# Nanobody recognition of a bacterial putative pre-16S rRNA nuclease

Target, the putative pre-16S rRNA nuclease: MNILGVDYGKNKIGLAWLQTSLDIILPFGLVIEKTREEQLRKLAKIIKEENIDKIVFGWPITLEDMTENKNTERIKKFAEDLYKLTNKEFEFVDERLTTAEARNMEGDASLDEKSAMLILKTFLDVK

Starting nanobody, numbered sequentially along the chain: QGQLVESGGGLVQPGGSLRLSCADAGDISNLLAMAWYRQAPGKERELVARIWSDGVINYADFVKGRFTISRDNAKSTLYLQMNSLKPEDTAMYYCAREDLSPTRRFLRYWGQGTRVTVSA

Co-folded model of the target and the binder:
């Protein structure tokens, strides 16, 4: 099964790919678009062309406020809209990444891709 | 494991109509969408129609205006009005409920299905 990890951001969306039969997590590029509609369209195309079965998003949690905020509402709405376009199941994992943790990862992948890879690693650990 | 109970299936002639119902006893606070799926013998389960909690509706291409999905929130009941039925519509029809849980997990619940047979 092919799982897409998504580090959702306002300006850049980082992607990672998990092949569960191979137990491999790879960086999978960026989506850089000016509008939500173009971000959704581009992700929907990737999901179809790469035979993605499931999408995993990071869910940011602040220590001061354990409730949803406007940023988490934006991510939730994006995931729901993507599900409407693709009919592919999604879920969230509590984000354990920091920018520092992603910067310490080996390889030439961008920080946004490395964050998406950490999202997928968290998904596997909870599973 | 849903609390979904389908009814309204049966045997009907080509060109006929059926109205499927799905009673949903669940709490609507987490509801993302409800849907009808169908599975013909030897085939994979396929989406027929989906109605979102915000009222958006999607139909599979094969529906071609023949079916109408609706939800009566007061009765907590999902419907599928099926008109102009064809033999190829013969299948087990399943009600599905899709939630986003308070812990942000996608959950899908299935009914046990109701049989629709379209034959001369």
């Amino acid at each position: 099964m092919n799982i897409l990890g998504v580090d959702y951001g306002k300006n850049k969306i980082g992607l990672a790919w998990l092949q569960t039969s191979l137990d491999i997590i790879l960086p999978f590029g960026l989506v850089i678009e000016k509008t939500r509609e173009e971000q959704l369209r581009k992700l929907a195309k990737i999901i179809k062309e790469e035979n993605i079965d499931k999408i995993v998003f990071g869910w940011p949690i602040t220590l001061e406020d354990m409730t949803e905020n406007k940023n988490t509402e934006r991510i939730k709405k994006f995931a729901e809209d993507l599900y409407k376009l693709t009919n592919k199941e999604f879920e969230f994992v509590d984000e354990r990444l920091t920018t520092a943790e992603a910067r310490n990862m080996e390889g030439d992948a961008s920080l946004d891709e490395k964050s998406a890879m950490l999202i997928l690693k968290t998904f596997l650990d909870v599973k | 494991q849903g609390q979904l109970v389908e009814s309204g299936g049966g045997l009907v002639q080509p060109g006929g109509s059926l109205r499927l119902s799905c009673a949903d006893a669940g709490d609507i606070s987490n509801l993302l969408a409800m849907a009808w799926y169908r599975q013909a013998p030897g085939k994979e389960r396929e989406l027929v129609a989906r109605i979102w909690s915000d009222g958006v509706i999607n139909y599979a291409d094969f529906v071609k205006g023949r079916f109408t999905i609706s939800r009566d929130n007061a009765k907590s009941t999902l419907y599928l009005q099926m008109n102009s039925l064809k033999p190829e519509d013969t299948a087990m029809y399943y009600c599905a409920r899709e939630d986003l849980s308070p812990t942000r997990r996608f959950l899908r619940y299935w009914g046990q299905g109701t049989r629709v047979t379209v034959s001369a």

All structures and binding outcomes described here were predicted by computation, and none was measured.

## L100T

The first edit replaced L100, in the binder's CDR3 loop, with the smaller, polar threonine. The starting design, which served as the reference, had no reliable pose from which to assign contacts. The edit was computed to be unfavorable. The mutant could not be placed reliably either, leaving the loss unexplained.

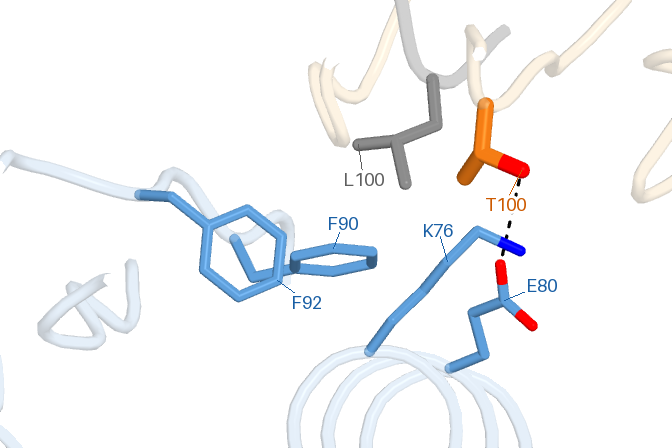
L100T is shown with the old side chain in gray, the new one in orange, and target residues K76, E80, F90 and F92 in blue. Here and below, any dashes link polar atoms that lie close in one sampled model; the discussion ignores those that don't recur across predictions.

## L32Y

In CDR1, L32, whose contacts were likewise undefined, became tyrosine. This was expected to reduce affinity, and the reference stood. The binding mode remained uncertain, so the larger ring could not be linked to any particular clash.

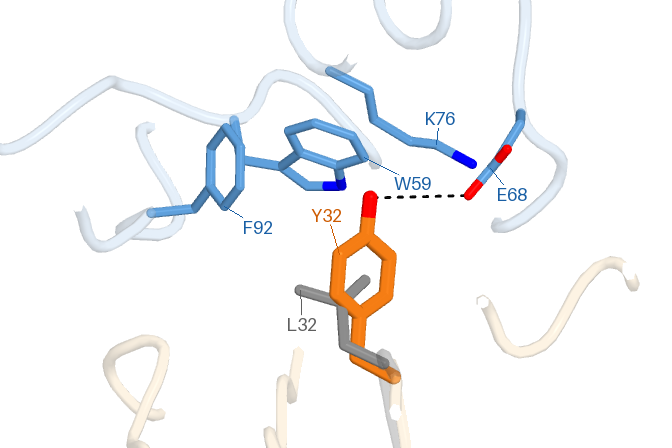
L32Y is shown with target W59, E68, K76 and F92, the old binder superimposed on the new pose.

## R104G

Glycine replaced R104 of CDR3, removing a long, charged side chain with no assignable partners. The edit was computed to be favorable, and the mutant became the reference. A defined pose emerged, in which the backbone of G104 formed a hydrogen bond with the backbone of target F92. Glycine's small size and conformational freedom probably let the loop approach this target strand closely enough to pair with it.

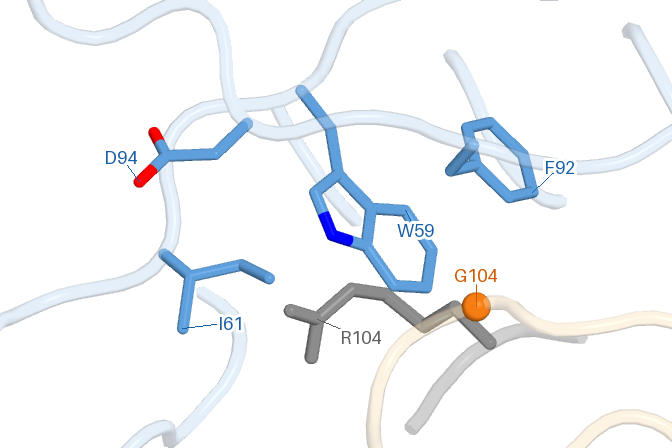
R104G is shown with target W59, I61, F92 and D94.

## E98Y

E98 in CDR3, which lay against target Y83 and formed a hydrogen bond with it, was changed to tyrosine. A large reduction in affinity was expected, and glutamate was retained. The mutant lacked a dependable pose. A carboxylate is a good acceptor for a tyrosine hydroxyl, and a bulky neutral ring probably could not reproduce that pairing in the same space.

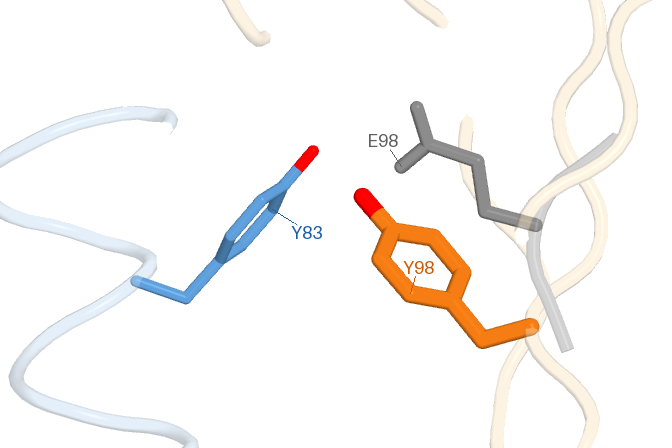
E98Y is shown with target Y83.

## T103L

Leucine was substituted for T103, a CDR3 residue that only grazed target W59 and F92. Expected affinity was essentially unchanged, and the edit was not carried forward. L103 brushed the same residues and also target M66. The position seemed too peripheral for added hydrophobic surface to become usefully buried.

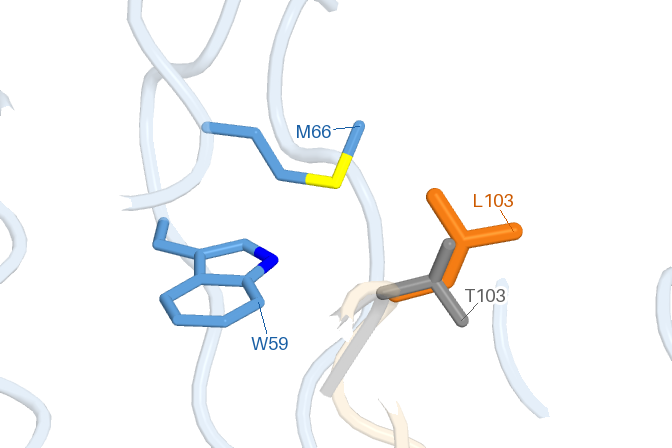
T103L is shown with target W59 and M66.

## L32I

In the reference, binder L32 rested against target E80, Y83 and F90. Exchanging it for isoleucine was computed to be about neutral, so leucine stayed. I32 kept target Y83 and F90 but no longer packed against E80. Elsewhere, binder F106 gained contact with target F90, while binder R50 lost its hydrogen bond and packing with target Y83. These shifts may have roughly cancelled.

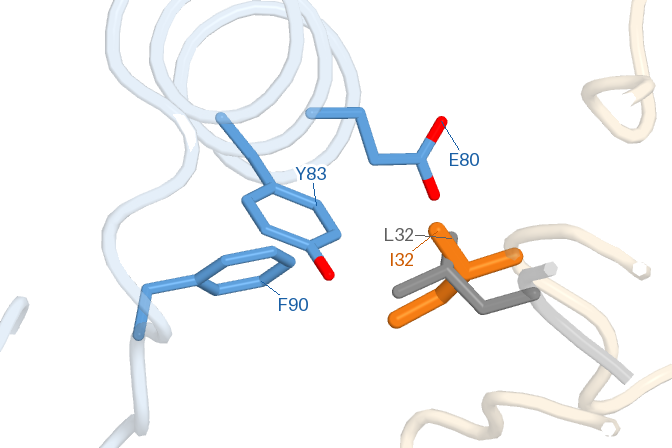
L32I is shown with target E80, Y83 and F90.

## R105E

This edit reversed the charge of R105 in CDR3, which made only glancing contact with target E91. It was computed to be strongly unfavorable and was dropped. No reliable pose remained. Repulsion from the target glutamate was a possible factor, although so slight a contact did not explain the size of the loss.

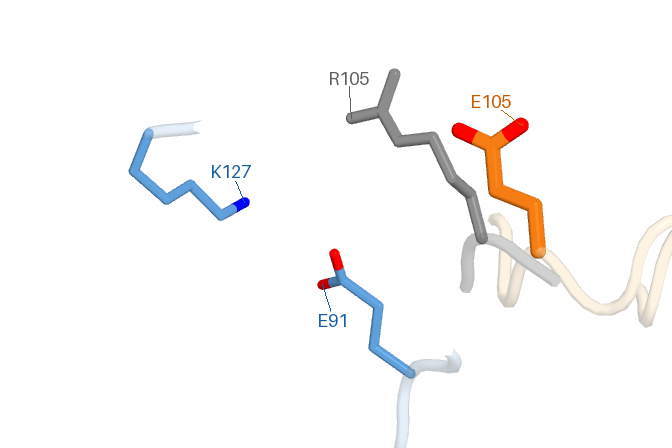
R105E is shown with target E91 and K127.

## L32R

Arginine took the place of binder L32, the neighbor of target E80, Y83 and F90. The edit was expected to reduce affinity sharply, leaving the reference unchanged. The mutant could not be positioned with confidence. Despite the nearby glutamate, the site appeared to prefer a compact aliphatic group against its aromatic rings, consistent with the tolerated isoleucine and the earlier loss with tyrosine.

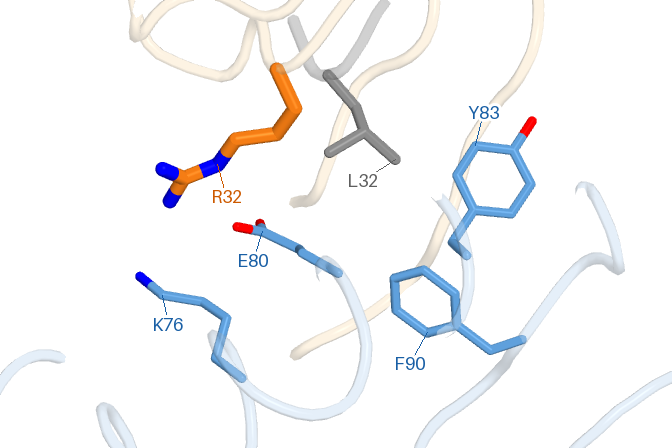
L32R is shown with target K76, E80, Y83 and F90.

## F106H

F106 of CDR3, which lay against target Y83 and E89, became histidine. The result was computed to be highly unfavorable, and phenylalanine was kept. The complex no longer had a well-defined arrangement. The smaller, more polar imidazole was probably a poor substitute for the nonpolar face of a phenyl ring.

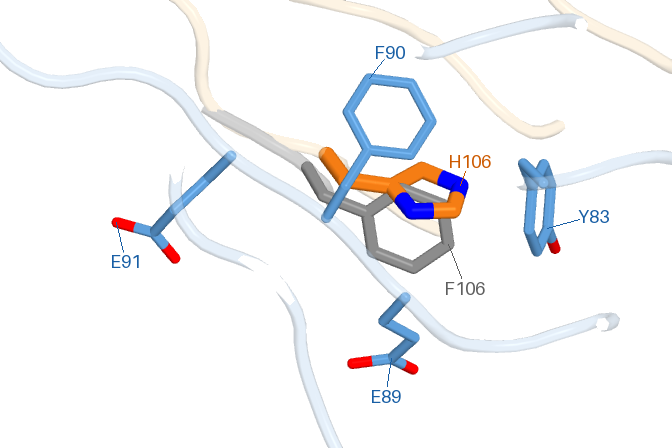
F106H is shown with target Y83, E89, F90 and E91.

## R105Y

Binder R105, at the fringe of target E91, was next replaced by tyrosine. Expected affinity fell steeply, and the edit was discarded. The pose again became uncertain. Since a neutral residue and an acidic one both fared badly, repulsion alone was an insufficient explanation. Arginine's positive charge or its influence on loop shape may have mattered, but the contacts did not settle this.

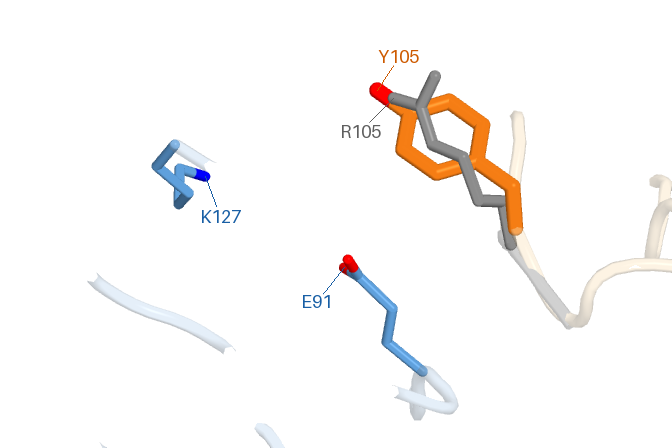
R105Y is shown with target E91 and K127.

## R50N

R50 in CDR2 formed hydrogen bonds with target Y83 and N87 and also packed against that tyrosine. Shortening it to asparagine was computed to be very unfavorable, so arginine remained. The mutant had no trustworthy pose. Asparagine can form hydrogen bonds, but it presumably lacked the reach to bridge these target residues.

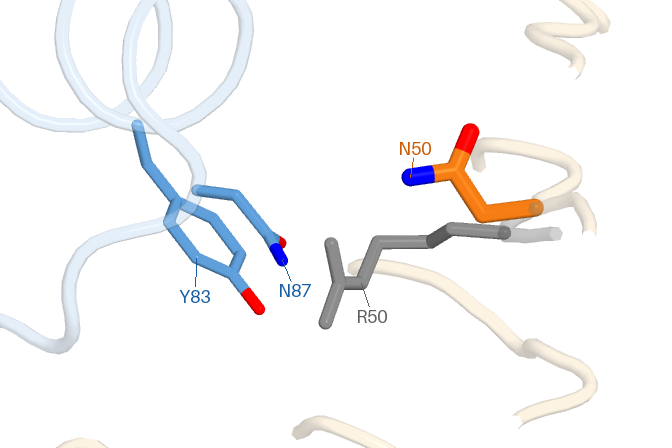
R50N is shown with target Y83 and N87.

## W52F

Phenylalanine replaced W52, a CDR2 residue lying on Y83 and K84 of a target helix. The edit was expected to enhance affinity greatly, and this mutant, which also carried R104G, became the reference. F52 kept both partners, while new packing appeared between binder V56 and target K84 and between binder F106 and target F90. The smaller ring may have let the surrounding loops settle closer without giving up aromatic contact.

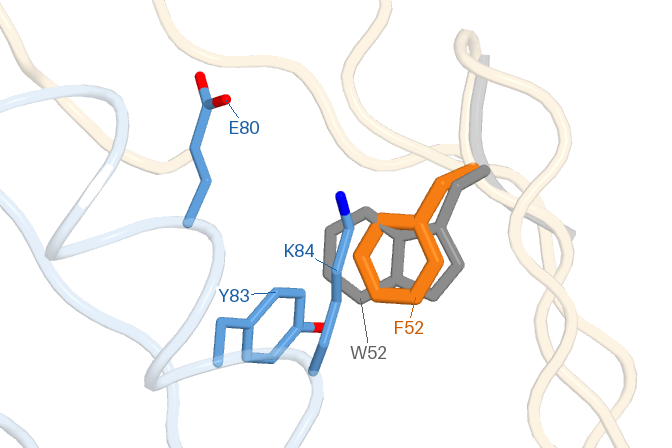
W52F is shown with target E80, Y83 and K84.

## R50A

In the new reference, binder R50 still bridged target Y83 and N87. Truncation to alanine was computed to be unfavorable and was not adopted. A50 made no persistent contact with the target, although binder Y37 gained a hydrogen bond to target N87. That bond apparently did not make up for the loss, which, like the asparagine result, suggested a need for arginine's length and hydrogen-bond donors.

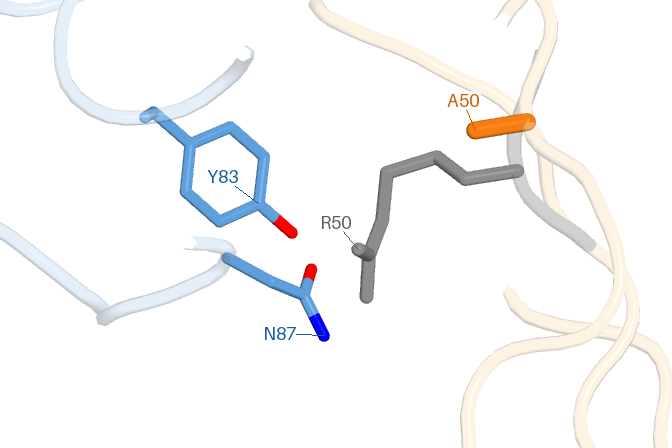
R50A is shown with target Y83 and N87.

## F106Y

This edit added a hydroxyl to binder F106, now in contact with target Y83, E89 and F90. It was expected to reduce affinity, and the reference was retained. Y106 kept only target F90. Binder L100 gained packing against target E80, but the backbone hydrogen bond between binder G104 and target F92 disappeared. Accommodating the hydroxyl may have displaced CDR3; as with histidine, a more polar ring seemed ill suited here.

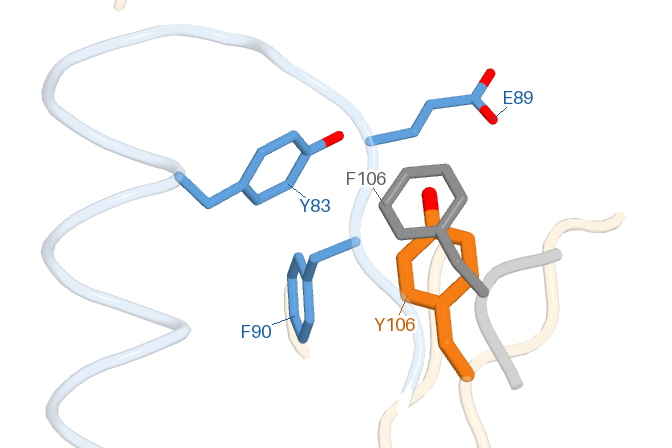
F106Y is shown with target Y83, E89 and F90.

## V56Q

V56 in CDR2, which leaned on target K84, was changed to glutamine. The computed effect was negligible, and valine stayed. Q56 packed against the same lysine, suggesting that a longer, polar side chain could supply this contact about equally well.

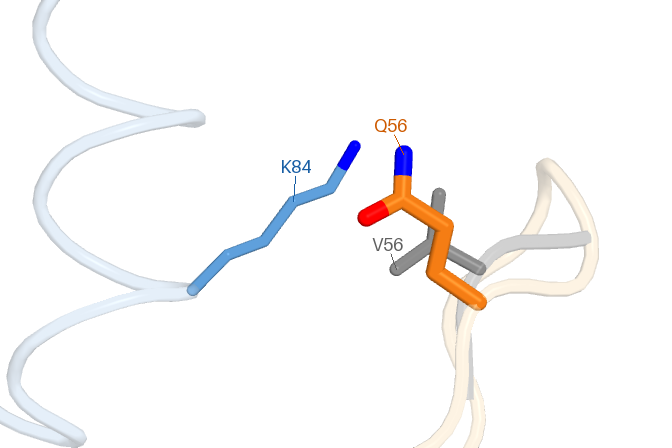
V56Q is shown with target K84.

## V56S

Serine was then substituted for binder V56, beside target K84. Little change in affinity was expected, and the edit was not taken up. S56 formed a hydrogen bond with the lysine in place of valine's packing. Lysine offers both a hydrocarbon stem and polar groups, which may explain why valine, glutamine and serine were all accommodated.

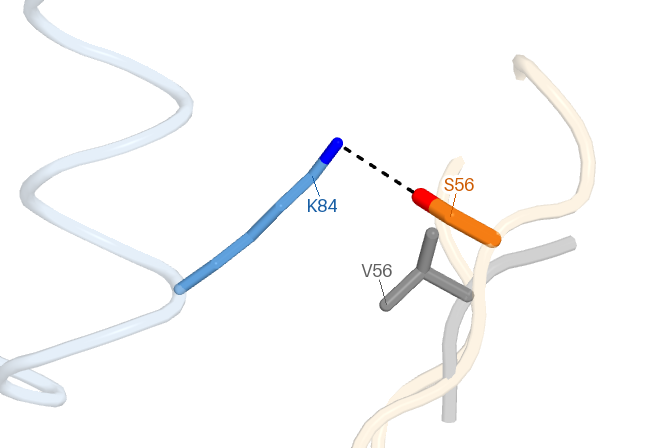
V56S is shown with target K84.

## R104G+W52F

The best design overall was R104G+W52F. Together, its edits were expected to enhance affinity greatly over the starting nanobody, although the interface was predicted with only moderate confidence.

Final nanobody: QGQLVESGGGLVQPGGSLRLSCADAGDISNLLAMAWYRQAPGKERELVARIFSDGVINYADFVKGRFTISRDNAKSTLYLQMNSLKPEDTAMYYCAREDLSPTGRFLRYWGQGTRVTVSA

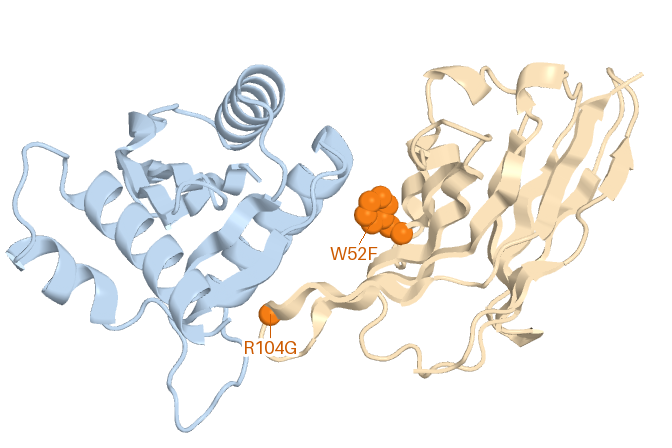
The whole final complex is shown with the target in pale blue, the binder in pale orange, and the side chains changed by R104G+W52F as orange spheres.

## What the predictions favored on this target

The modelled interface centered on target Y83. Binder L32, F52 and F106 packed around it, while R50 and E98 added both packing and hydrogen bonds, with R50 also reaching target N87. The predictions favored leucine or isoleucine at binder position 32, phenylalanine at 52 and 106, arginine at 50 and glutamate at 98.

Along the neighboring target strand, they favored glycine at binder position 104, whose backbone paired with target F92. Binder L100 lay against target K76, F90 and F92, and had been preferred to threonine in the starting design. Salt bridges joined binder D54 to target K84 and binder R108 to target E89, and binder N58 formed a hydrogen bond with the backbone of target K84, though no edit tested these interactions. Binder positions 56 and 103 tolerated the substitutions tried, without predicted gain.

The predictions argued against bulky or charged replacements at binder position 32, shorter side chains at 50, the larger tryptophan at 52, tyrosine at 98 and polar rings at 106. They also favored leaving binder R105 intact, even though it scarcely met the target.